# Interface edits in a minibinder against arsenate reductase

The target was arsenate reductase from Bacteroidota.

Target sequence: MKFFTLPTCKTCQRIDADLQPAACGAEIRDIKASGVKAEEVDAMKAHAGSYEALFSRRAMKFRSMGLADMDLGEQDYRRLIIEEYTFLKRPVLLTDDGVFAGSAKASVEGARAALKG

Starting binder sequence: QHHLSASSKRLMRLYKKLLKPIIKEYYKDEEDYGEESIEELFEEVDDMDNEKEILKIMNFYLKEVLKRKALQ

All structures and changes in binding were computed predictions, and none was confirmed by measurement.

## The acidic second helix and the surroundings of target M60

The first step changed the binder from D to A at position 47 and Y to V at position 61, and was a predicted loser by a large margin. Binder D47 had hydrogen-bonded to target T8, while binder Y61 had lain against target M60 and bonded to its backbone. The smaller side chains could make neither bond, but the variant could not be placed reliably on the target.

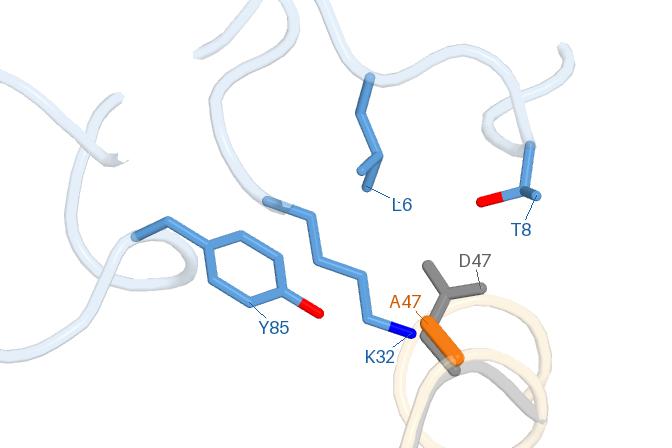
D to A at binder position 47, with the old side chain gray, the new orange, and target L6, T8, K32 and Y85 blue. Dashes in these pictures mark polar contacts in a single prediction; the description keeps to bonds found in a majority of the models.

When the binder received E to Y at position 44 and D to Y at position 47, predicted binding fell sharply. Binder E44 had rested against target A59, M60 and T86 and hydrogen-bonded to the M60 backbone. No dependable complex emerged, perhaps because bulky rings suited these carboxylate sites poorly.

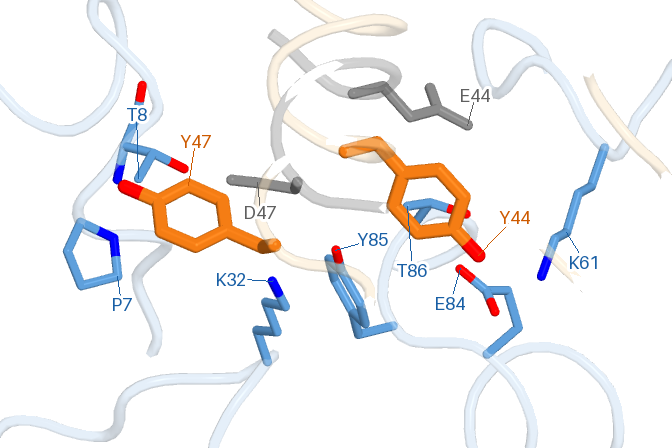
Tyrosines replacing binder E44 and D47, near target T8, K32, Y85 and T86.

Introducing E to N at position 40 with E to Y at position 44 gave a large decline in modelled binding. Binder E40 had hydrogen-bonded to target T11, and the new contacts were uncertain. The recurring tyrosine was a plausible cause, although it was not tested alone.

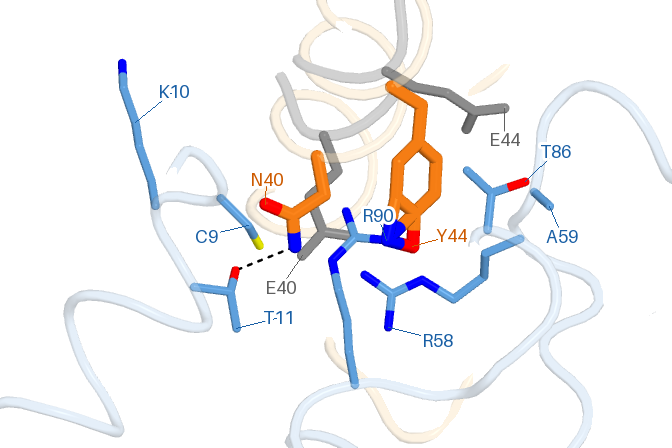
E to N at position 40 and E to Y at position 44, near target T11, R58, A59 and T86.

The pairing of I to S at position 23 with I to W at position 57 was a heavy loser in the predictions. Both binder isoleucines had touched target M60, and I57 also met target K61. No trustworthy arrangement was found; shrinking one side chain and enlarging the other may have spoiled the nonpolar fit around the methionine.

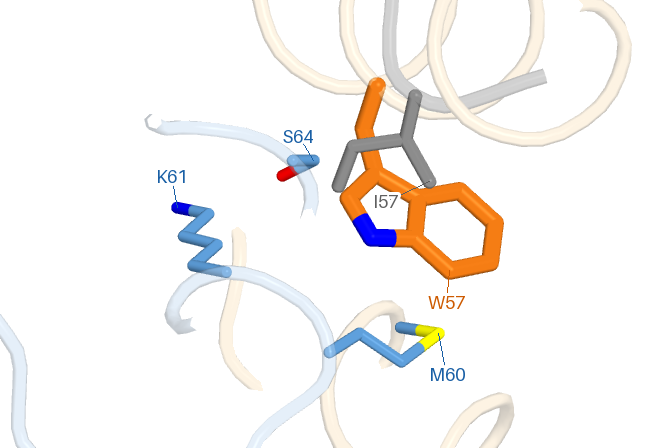
I to W at position 57, beside target M60, K61 and S64.

With Y to F at position 33 and D to S at position 47, predicted binding went down. Binder F33 settled against target R58, which the tyrosine had only grazed. Binder S47 kept the main-chain hydrogen bond to target K32 but lost both bond and packing at target T8, a loss that probably outweighed the new loop contact.

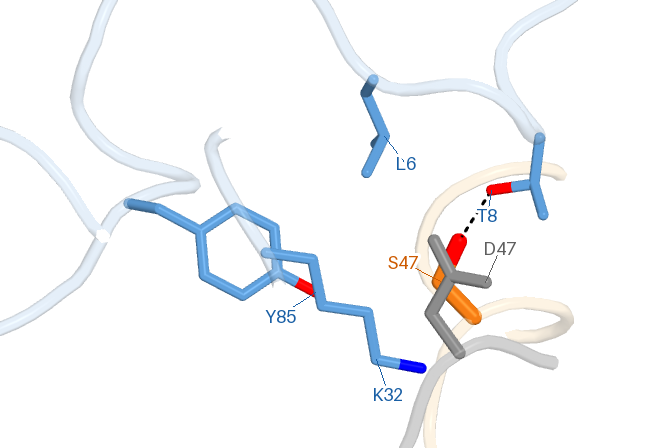
D to S at position 47, with target L6, T8, K32 and Y85.

## Around target R63, K10 and K61

Introducing Y to D at position 27 and E to D at position 30 produced a steep decline in expected binding. Both binder residues had engaged target R63, the first-helix tyrosine by packing and the loop glutamate by a salt bridge. The variant had no reliable placement, suggesting that extra negative charge could not replace shape and reach.

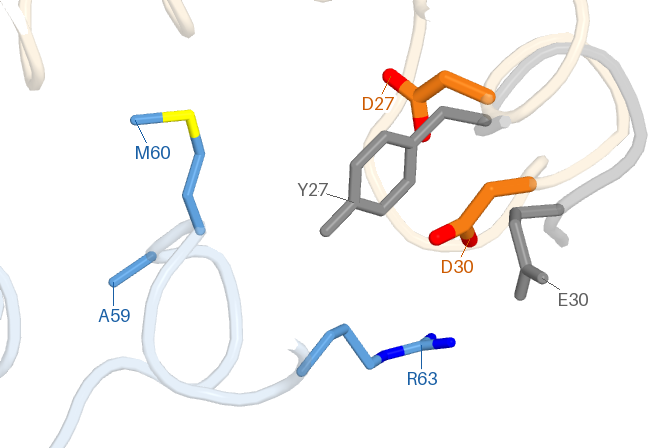
Aspartates replacing binder Y27 and E30, near target A59, M60 and R63.

The step combining L to I at position 41 with E to Q at position 43 was a predicted loser. Binder I41 gained packing against target M60, but binder Q43 gave up the glutamate's contacts with target C9 and K10. Contacts appeared elsewhere with target R58, T11 and A104, while binder I23 left target M60 and binder Y26 and E30 lost their bonds to target R63. The starting design remained the incumbent.

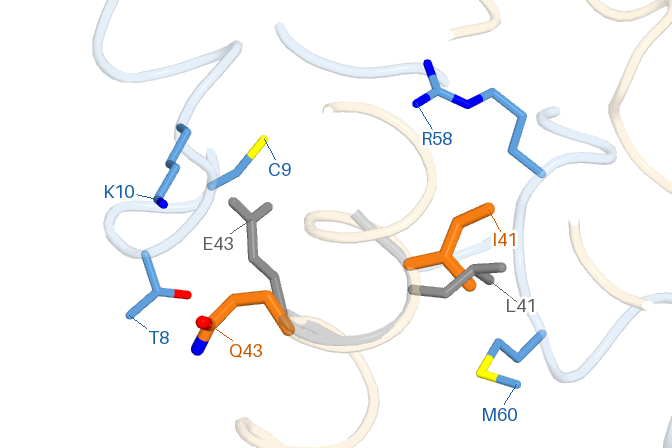
L to I at position 41 and E to Q at position 43, with target C9, K10, R58 and M60.

When E to D at position 53 and Y to F at position 61 were made in the third helix, predicted binding went up, and this variant became the incumbent. Binder D53 preserved the salt bridge to target K61. Binder F61 lost the hydrogen bond to the target M60 backbone but lay against both M60 and R63, suggesting that the ring mattered more than its hydroxyl.

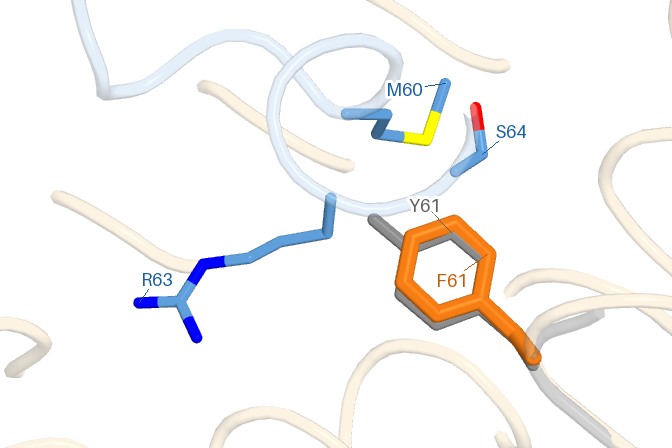
Y to F at position 61, beside target M60, R63 and S64.

## The binder's carboxylates and third helix

Introducing L to K at position 4 and E to D at position 44 brought no appreciable shift in predicted binding, and neither edit was kept. Position 4 made no lasting target contact in either form. The shorter binder D44 exchanged contacts with target A59, M60 and T86 for a salt bridge to target R90, apparently an even trade.

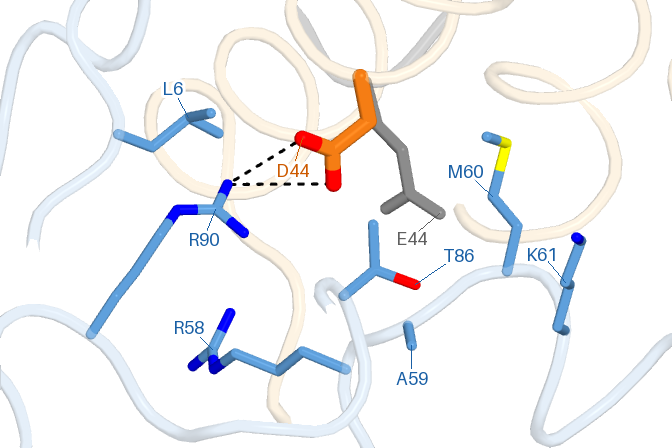
E to D at position 44, among target A59, M60, T86 and R90.

The combination of D to N at position 47 and D to L at position 53 was, by computation, a severe loser. In the incumbent, binder D47 hydrogen-bonded to target T8 and Y85 and formed a salt bridge with target K32, while binder D53 paired with target K61. Removing both charges may explain why no credible complex was obtained.

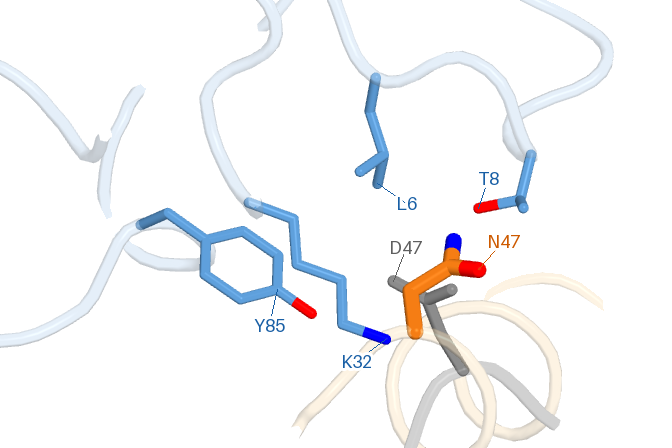
D to N at position 47, with target L6, T8, K32 and Y85.

With D to N at position 32 and F to D at position 60, modelled binding dropped steeply. Binder D32 had only brushed target R58, whereas binder F60 had rested on target R63 and S64. Loss of that aromatic surface seemed the likelier cause, although the variant's own contacts could not be established.

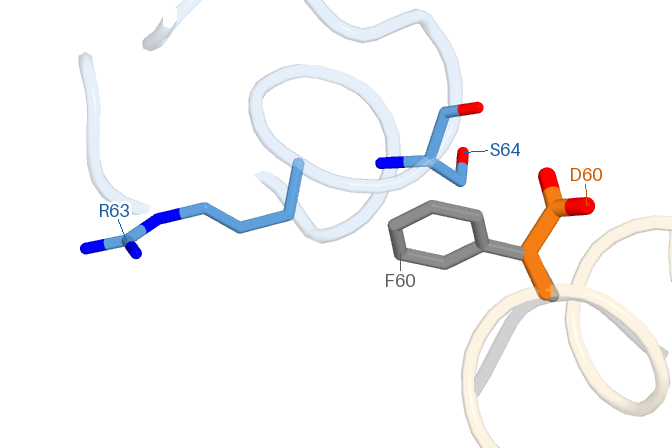
F to D at position 60, beside target R63 and S64.

Introducing E to D at position 43 and D to E at position 53 left predicted binding about level, and the incumbent stood. Binder E43 had simply touched target K10; D43 added a salt bridge, a bond to that lysine's backbone and contact with target C9. Either acid at position 53 paired with target K61. Binder E39 and E40 also gained contacts, and D47 lost its packing on target T8, so a busier interface brought no evident benefit.

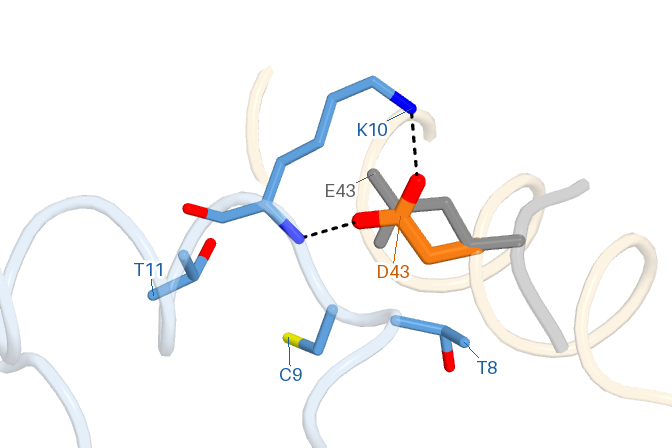
E to D at position 43, with target T8, C9, K10 and T11.

## The surfaces near target R58 and T8

Changing E to Y at both positions 40 and 44 made a predicted loser by a wide margin. Binder E40 had bonded to target T11 and formed a salt bridge with target R58, while binder E44 had held the target M60 backbone. As with the earlier Y44 variants, placement was unreliable, consistent with a site unsuited to a large neutral ring.

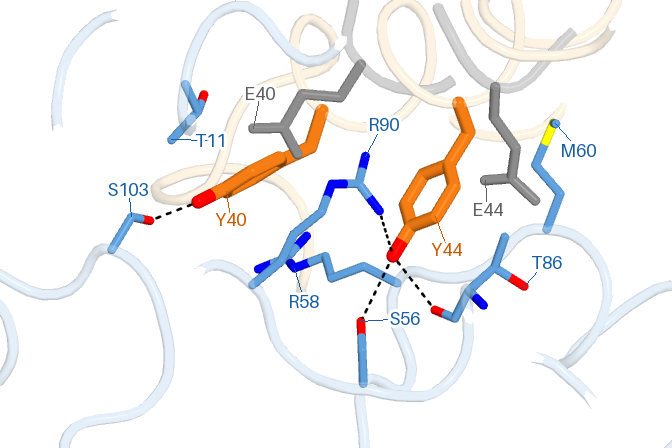
Tyrosines replacing binder E40 and E44, near target T11, R58, M60 and R90.

When D to E at position 32 accompanied E to S at position 40, predicted binding stayed about the same, and the edits were set aside. Binder residue 32 still only skimmed target R58. Binder S40 replaced the bonds to target T11 and R58 with a hydrogen bond to target R90, implying that a charge was dispensable here.

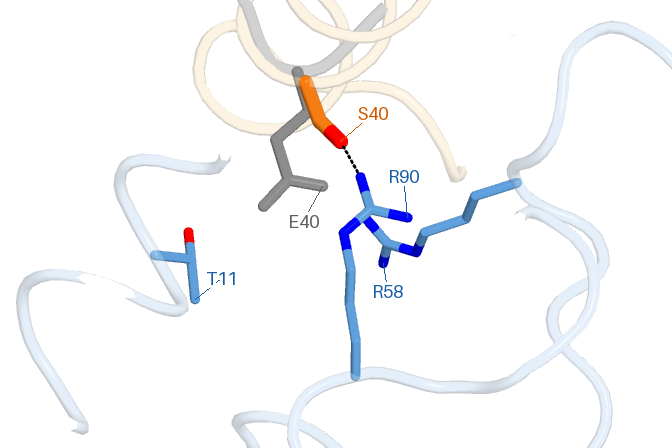
E to S at position 40, with target T11, R58 and R90.

Introducing E to D at position 30 and D to W at position 47 caused a large decline in computed binding. Binder D30 retained the salt bridge to target R63. Binder W47 spread over target L6, T8, C9 and R90 but lost the polar bonds to target T8, K32 and Y85, and the bridge from binder E40 to target R58 disappeared. Added packing apparently could not make up for these interactions.

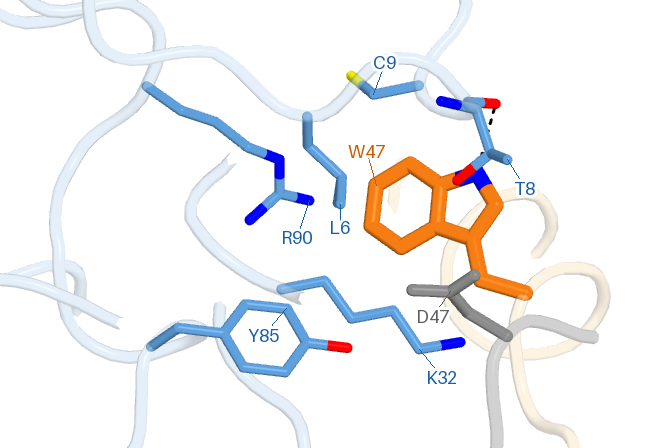
D to W at position 47, among target L6, T8, C9, K32, Y85 and R90.

The pairing of D to S at position 32 with S to E at position 37 was a predicted winner and became the incumbent. Binder S32 had no persistent target contact, and binder E37 only grazed target R58, to which the serine had hydrogen-bonded. Binder Y33 also lost a bond to the target R57 backbone. These contacts did not explain the improvement.

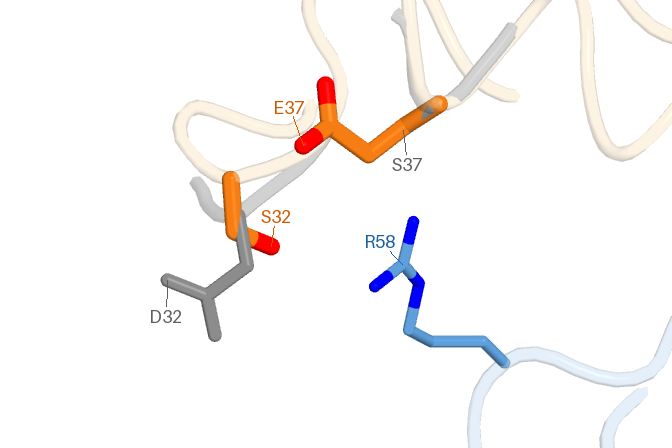
D to S at position 32 and S to E at position 37, near target R58.

## The interface as a whole

The best design carried S32, E37, D53 and F61, and was predicted to bind far better than the start, with a confidently modelled interface.

Final binder sequence: QHHLSASSKRLMRLYKKLLKPIIKEYYKDEESYGEEEIEELFEEVDDMDNEKDILKIMNFFLKEVLKRKALQ

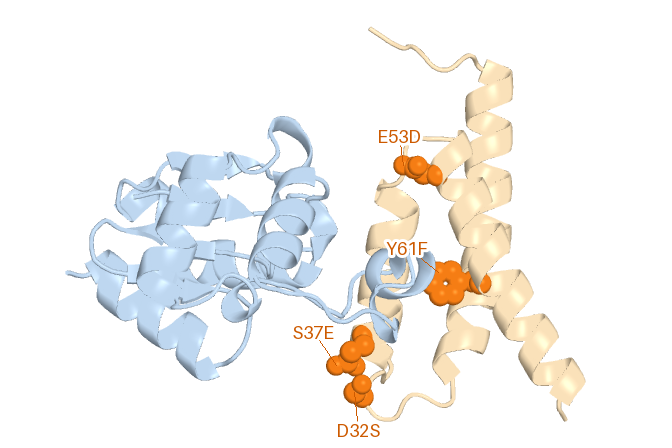
The final complex, with the target pale blue, the binder pale orange and side chains differing from the start as orange spheres.

The predictions favored a binder that surrounded target M60 and its neighbors with nonpolar side chains: aliphatic residues at positions 23, 45 and 57, and aromatic rings at 27, 60 and 61 against target R63, which binder Y26 also engaged. Around this patch they favored acids facing the target's basic residues, with binder E30, E36, E40, D49 and D53 meeting target R63, R14, R58, K32 and K61, respectively.

Because edits came in pairs, preferences at single positions remained inferences. The most consistent was for aspartate at binder position 47, beside target T8 and K32, since every variant replacing it fared worse. Either acid appeared acceptable at positions 43, 44 and 53, as did serine at 40. The predictions argued against tyrosine at 44, against removing the charge at 43 or 53, and against exchanging the rings at 27, 60 or 61 for small side chains.